# A helical minibinder for the strands and loops of Cse3

An aspartate sat on a loop of the target, and in the starting model three binder side chains converged on it. That target was the bacterial CRISPR-associated endoribonuclease Cse3, and its partner was a two-helix minibinder of 63 residues. All structures and binding effects here were predicted by computation, and none was measured.

Target sequence: MFLHRIHLDPRCREARRDLSDPYQLHATLCRAFSPPEQKCPEGEVLWRLEPETDADGSPRVLVQSRTIPDWEGIGVKGWLAAADAPIDLKTRLKLDALTAGQRFRFRLRANPCVTRNGKRLGLLQLVEQERWIQRKGEAHGFALPKLPSLDLSQEGEARVDVRVSQEQMLTGMQHQGNRIRIFSVLYDGLLTVTDSKAFVTVLQTGIGHGKTLGLGLLSVAPMP

Starting binder: MGDTIAEQLADATDFFDNSLDRHWPIFFENVKRGRYELAEETFKEIQEIMEDEVATLLSILKQ

This is the structural model for those sequences.
Amino acid sequence: MFLHRIHLDPRCREARRDLSDPYQLHATLCRAFSPPEQKCPEGEVLWRLEPETDADGSPRVLVQSRTIPDWEGIGVKGWLAAADAPIDLKTRLKLDALTAGQRFRFRLRANPCVTRNGKRLGLLQLVEQERWIQRKGEAHGFALPKLPSLDLSQEGEARVDVRVSQEQMLTGMQHQGNRIRIFSVLYDGLLTVTDSKAFVTVLQTGIGHGKTLGLGLLSVAPMP
Amino acid sequence: MGDTIAEQLADATDFFDNSLDRHWPIFFENVKRGRYELAEETFKEIQEIMEDEVATLLSILKQ
Repeated sequence: MFLHRIHLDPRCREARRDLSDPYQLHATLCRAFSPPEQKCPEGEVLWRLEPETDADGSPRVLVQSRTIPDWEGIGVKGWLAAADAPIDLKTRLKLDALTAGQRFRFRLRANPCVTRNGKRLGLLQLVEQERWIQRKGEAHGFALPKLPSLDLSQEGEARVDVRVSQEQMLTGMQHQGNRIRIFSVLYDGLLTVTDSKAFVTVLQTGIGHGKTLGLGLLSVAPMP
Repeated sequence: MGDTIAEQLADATDFFDNSLDRHWPIFFENVKRGRYELAEETFKEIQEIMEDEVATLLSILKQ
């Protein structure tokens, strides 16, 4: 499990196209892992376009992969301005020795949603978005800190302490001409591991829908 | 990842400031309502967040 931070060159036309259409960005990234005529292996890549840029305005893309990428496989001159030194997450996070109770800072861009009458609906209210990530933590072996109670007699649903920002409707065009629209938000917070096996699994697989649109990458950093 | 120490300190400070901004209103609301036991518990959590901030910032400086 490898983590890369890459820097795109906005002077490259293909880079600008990919930055404007997350479905295209996913397709371009897949060229580092498979020939152009093949689909990217399922679960090979998770990625996120970061809201922060370099000082010169160059966009940053965080890429998590199962295998070592061949960046030359992208085949577009000037698309990649730079790639930072890769990180082996197994070693960096000591995943083989991971235990319940360990704390991490995390970031996740995701599509908080609910299924109603067979239709997926984006969760537009902050409290619903907080409940969504809380439920994902329960399912995936991590917990978020709770905000304090306002009333001793109401020990029920305390809200989680998490930052929710960068609301965005992502739109991409599939190869067949179908339009994909998906609501997304950015989560920043603290998590505590509650089930180490489930947690390592979700780091690999990602959380929720829209992975082909740059959603679902759970990135973490250790707390001292 | 390849961030400078100054960038890491700024990022960590922003993270903890945002967490404190979610806690302080709860503290003052509990005080306003006369719920002083809850206000004290809220303040203890604020104190823990500040301790985490100090530890994180020192860890960044010592790398």

Each candidate carried mutations in the binder and was compared with the incumbent, the best design up to that point.

## The first helix against the target's loop

The first candidate, Ile26Thr, ranked far worse than the start. Ile26 had rested against target Leu147, Pro148 and Leu150, and with threonine the binder could not be placed reliably. A smaller, polar side chain probably covered this hydrophobic patch poorly.

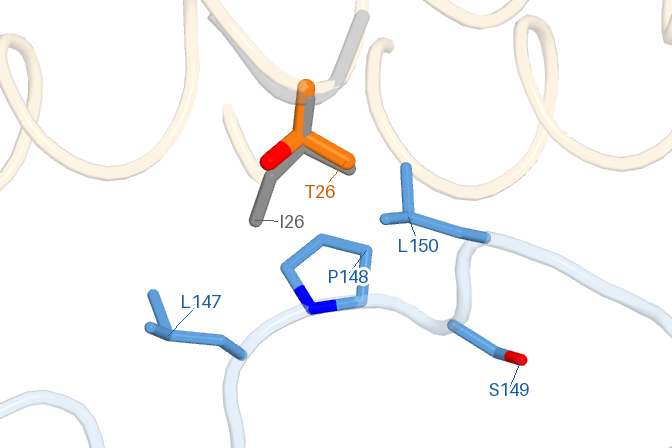
Ile26Thr overlaid on the earlier pose, with the old side chain gray, the new one orange and target Leu147, Pro148 and Leu150 blue. These views use one predicted model apiece and draw its polar contacts as dashes; the description keeps to bonds found in a majority of the models.

For Arg22Glu, the predicted effect was strongly negative. Arg22 had formed a salt bridge with that loop aspartate, target Asp161, while leaning on neighbouring Val162 and Arg163. No dependable complex emerged with glutamate, which would have set one negative charge against another.

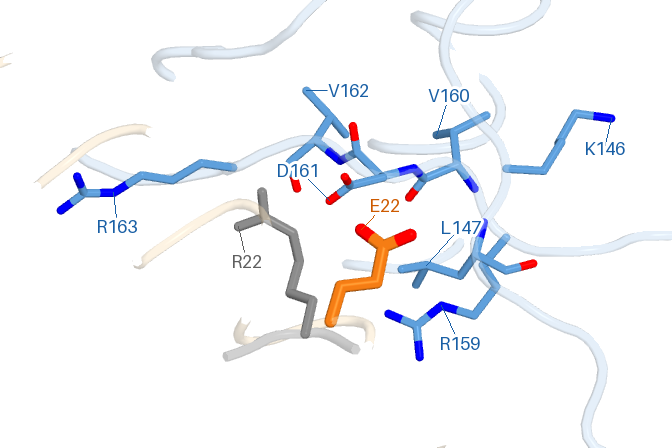
Arg22Glu overlaid on the earlier pose, near target Asp161, Val162 and Arg163.

## The binder's N-terminal end

Asp3Phe ranked far better and became the incumbent. In the binder's opening loop, Asp3 had made a salt bridge to target Arg5, whereas phenylalanine settled against target Leu3, His4, Arg5, Leu62 and Ile87. Binder Glu7 took over the pairing with Arg5. Meanwhile, binder Met1 left target Arg5 and Ile87, and binder Asp11 lost its bridge to target Arg105. Covering a largely hydrophobic patch with a ring apparently outweighed those losses.

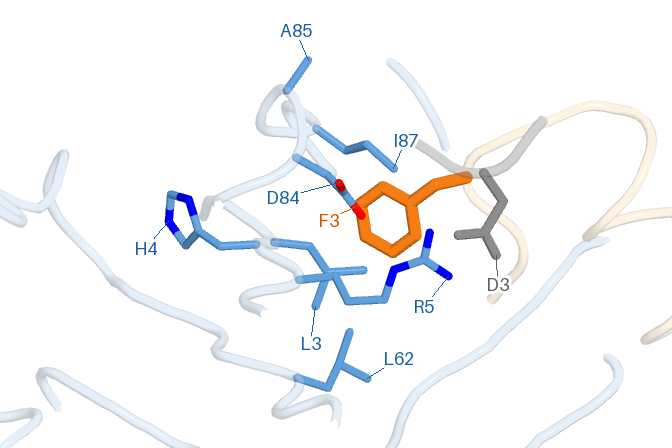
Asp3Phe with the old binder overlaid on the new pose, among target Leu3, His4, Arg5, Leu62 and Ile87.

Glu7Asp was predicted to be harmless, ranking about level with the incumbent, and was not kept. The shorter acid still paired with target Arg5, suggesting that either length could deliver the charge.

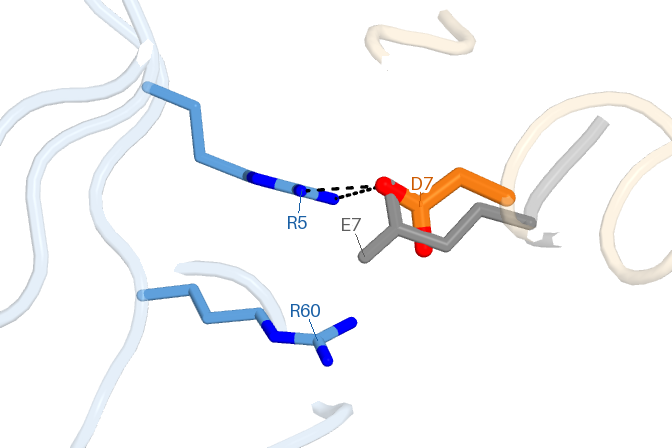
Glu7Asp beside target Arg5 and Arg60.

## The first helix near the target's strands

Phe15Ile ranked far worse. The ring had lain across target Arg105, Gly189 and Leu190, and the variant had no trustworthy binding position. Lost surface was a tempting explanation, but the contacts did not establish a cause.

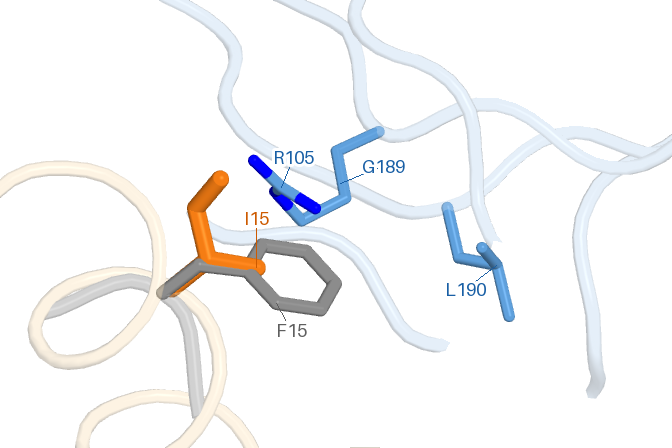
Phe15Ile overlaid on the earlier pose, by target Arg105, Gly189 and Leu190.

Next door, Phe16Leu was predicted to be very harmful. Phe16 had contacted target Met223, and leucine left the binder's placement uncertain. Aromatic rings often pack favorably against methionine, so hydrophobicity alone may have been insufficient.

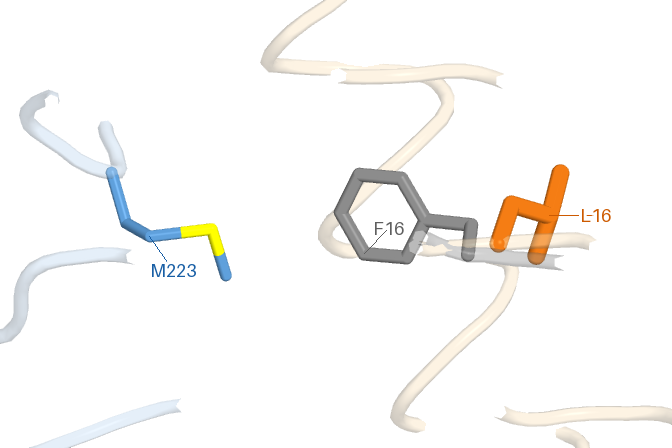
Phe16Leu overlaid on the earlier pose, next to target Met223.

## Both helices and the turn between them

The predicted effect of Arg35Trp+Ala55Met was negative. In the binder's turn, Arg35 had hydrogen-bonded to the backbone of target Leu150; tryptophan instead lay against Leu150 and Leu152. On the second helix, Ala55 had fitted against target Pro224, which methionine only grazed. Either mutation could have been responsible.

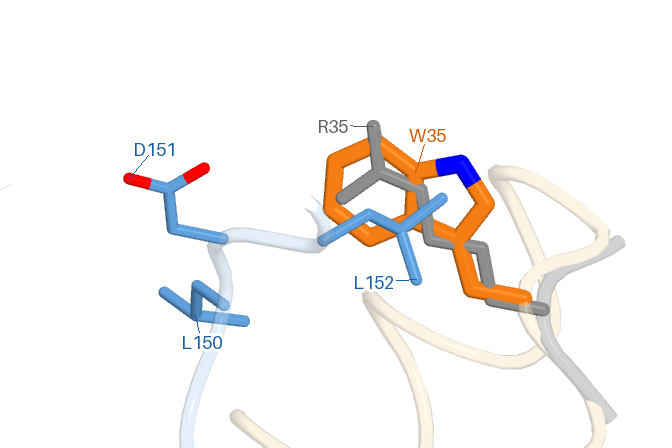
Arg35Trp alongside target Leu150, Asp151 and Leu152.

Arg22Val ranked far worse than the incumbent and yielded no credible complex. Valine had neither arginine's charge for target Asp161 nor its reach toward Val162 and Arg163. Since a neutral residue also fared badly, repulsion was probably only part of the earlier problem with glutamate.

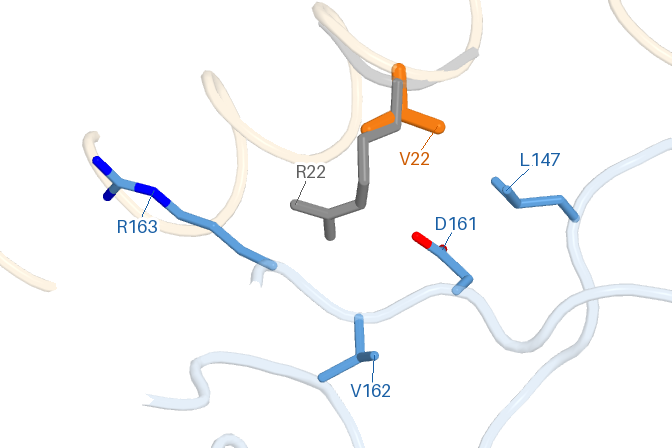
Arg22Val overlaid on the earlier pose, with target Leu147, Asp161, Val162 and Arg163.

Ala12Asp+Asp14Trp had a strongly negative predicted effect. In the incumbent, Ala12 had merely brushed target Arg105, and Asp14 had done the same with target Arg163, yet the variant could not be positioned with confidence. Such light contacts explained neither the size of the drop nor which mutation caused it.

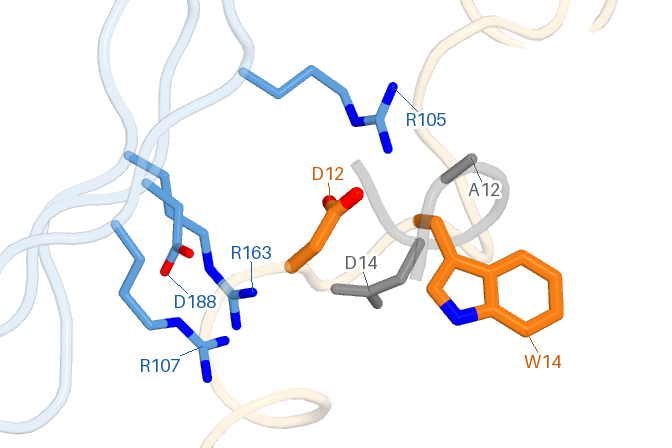
Ala12Asp+Asp14Trp overlaid on the earlier pose, near target Arg105, Arg107, Arg163 and Asp188.

Phe15Asp+Ala55Glu was predicted to be very harmful, with no reliable arrangement of the two proteins. Acids replaced nonpolar groups that had met target Arg105, Gly189 and Leu190 from position 15, and target Pro224 from position 55. Burying charge may have been costly at either site.

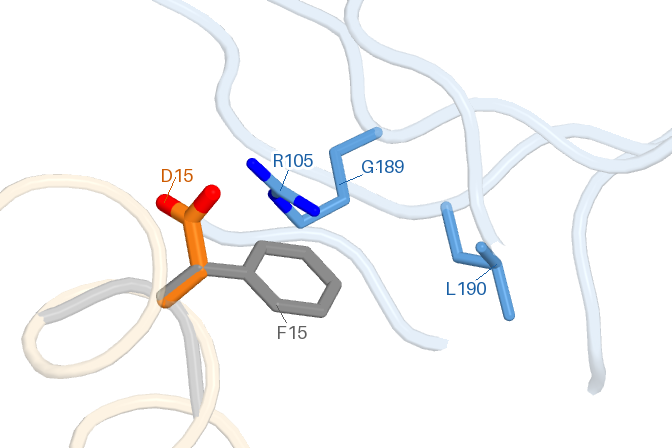
Phe15Asp overlaid on the earlier pose, facing target Arg105, Gly189 and Leu190.

Ala12Tyr+Arg22Val ranked far worse, and its binding mode was unresolved. Tyrosine added bulk where alanine had skimmed target Arg105, while valine removed the charged partner of target Asp161. Arg22Val alone had already caused a large drop, so tyrosine's contribution remained unknown.

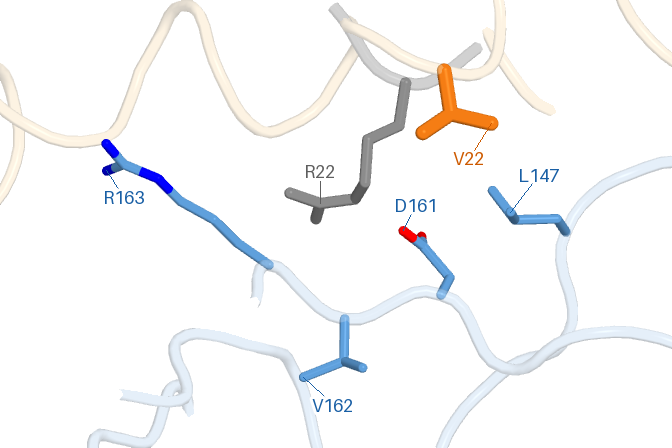
Arg22Val overlaid on the earlier pose, beside target Leu147, Pro148, Asp161 and Arg163.

Phe15Ile+Arg35Lys ranked better, and both mutations joined Asp3Phe in the incumbent. Ile15 retained the ring's contacts with target Arg105, Gly189 and Leu190. Lys35 gave up arginine's hydrogen bond to target Leu150 and found no lasting partner. Binder Met1 moved from target Leu3 to Arg105 and Phe106, binder Ala12 closed onto target Arg105, and binder Phe3 lost touch with target His4.

On the same background, Phe15Ile alone had ranked far worse. Adding Arg35Lys therefore reversed its outcome, although the contacts did not reveal why, and lysine was never tried by itself.

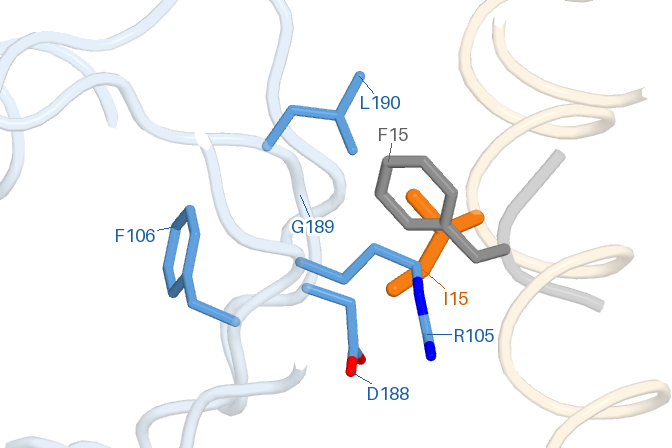
Phe15Ile among target Arg105, Phe106, Gly189 and Leu190.

## The two ends of the interface

For Phe3Asn, the predicted effect was strongly negative. Phenylalanine had covered target Leu3, Arg5, Leu62 and Ile87, while asparagine scarcely reached Arg5 and Arg60. A new contact between binder Ile15 and target Asp188 did not compensate. As with the original aspartate, a small polar group seemed ill suited to this patch.

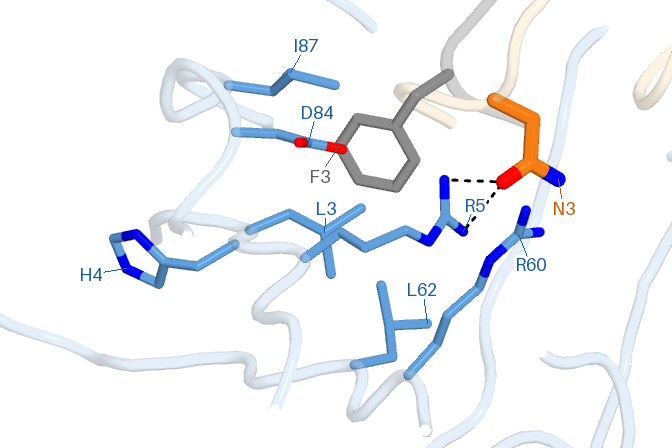
Phe3Asn near target Leu3, Arg5, Arg60, Leu62 and Ile87.

Glu29Leu+Glu45Pro ranked about the same, leaving the incumbent in place. Leucine met target Leu150 just as glutamate had, proline largely withdrew from target Pro148, and binder Phe3 picked up target Asp84. Proline often disturbs helices, so the tolerance suggested that the interface depended little on position 45.

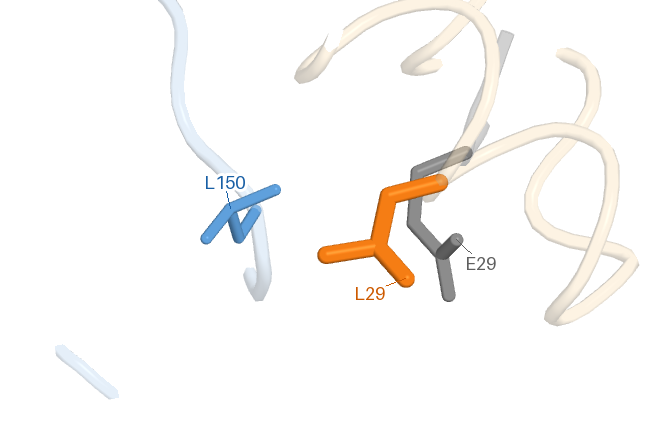
Glu29Leu next to target Leu150.

Asn18Ser+Asn30Leu was predicted to be helpful, and the pair was carried forward. Serine preserved position 18's contact with target Arg163. At position 30, a hydrogen bond to the backbone of target Ser149 gave way to packing against Leu150, while binder Glu45 lost contact with target Pro148. Pairing two leucines plausibly offered more than a hydrogen bond competing with water, but neither mutation was tested separately.

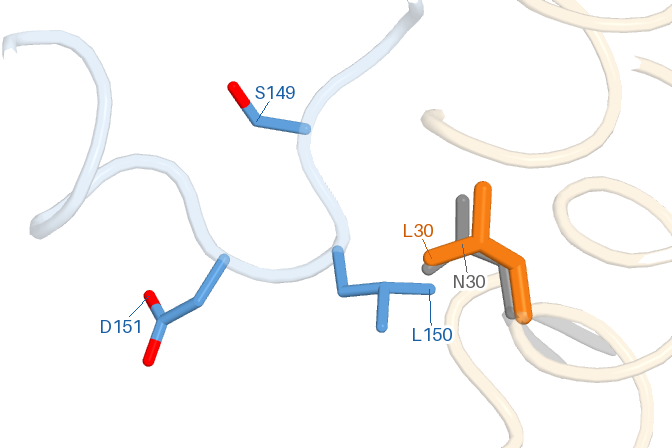
Asn30Leu beside target Ser149, Leu150 and Asp151.

Phe3Trp had an essentially neutral predicted effect, so phenylalanine stayed. Tryptophan kept the contacts with target Leu3, His4, Arg5, Leu62, Asp84 and Ile87, and added a hydrogen bond to the backbone of target Ala85. The smaller ring apparently already supplied the useful coverage.

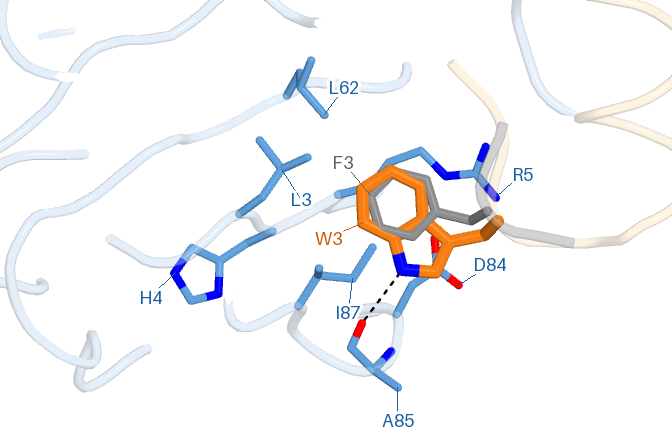
Phe3Trp among target Leu3, Arg5, Leu62, Ala85 and Ile87.

## The middle of the first helix

Phe16Val+Arg22Phe ranked far worse, with no convincing placement on the target. Phe16 had rested on target Leu190 and Met223. Arg22 had bridged to target Asp161 and lain along Leu147, Val162 and Arg163. The loss of the ring, the charge or both could account for the drop, consistent with the single mutations at these positions.

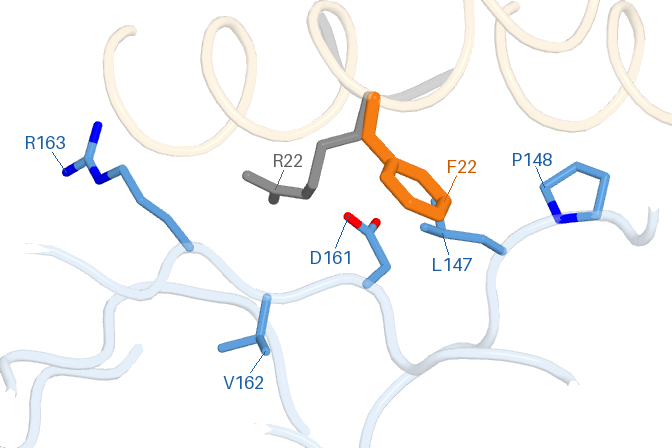
Arg22Phe overlaid on the earlier pose, near target Leu147, Asp161, Val162 and Arg163.

## The interface as a whole

The best design carried Asp3Phe+Phe15Ile+Asn18Ser+Asn30Leu+Arg35Lys and ranked far better than the start. Its interface was confidently predicted, and in this model binder Lys35 did hydrogen-bond to the backbone of target Leu150.

Final binder: MGFTIAEQLADATDIFDSSLDRHWPIFFELVKRGKYELAEETFKEIQEIMEDEVATLLSILKQ

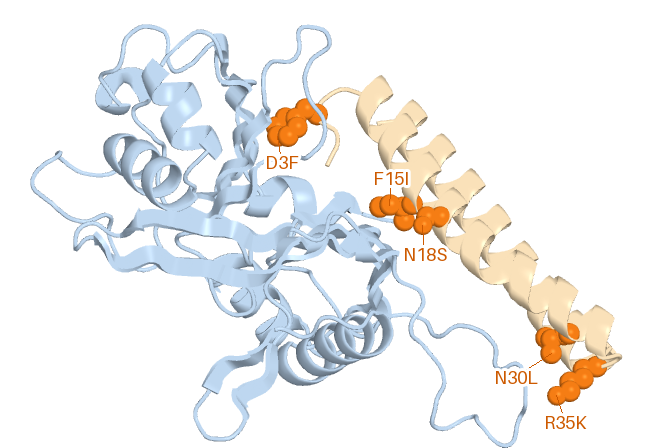
The whole final complex, with the target pale blue, the binder pale orange and side chains that differ from the start as orange spheres.

The predictions favored an aromatic residue at binder position 3, either phenylalanine or tryptophan, over the patch around target Leu3, Leu62 and Ile87. Along the first helix, they favored Phe16 against target Met223, Arg22 paired with target Asp161, and hydrophobic Ile26 on target Leu147 and Pro148. Either acid served at binder position 7, opposite target Arg5.

Other preferences came with conditions. Binder position 15 suited a hydrophobic side chain, with isoleucine favored only alongside Lys35. Binder Leu30, against target Leu150, was favored together with Ser18.

The choices to avoid were small polar residues at binder positions 3 and 26, aliphatic substitutes for Phe16, and acidic or uncharged replacements for Arg22. With less certainty, because they came in pairs, the predictions also disfavored Ala12Asp+Asp14Trp, Arg35Trp+Ala55Met, and acids on the nonpolar contacts at positions 15 and 55.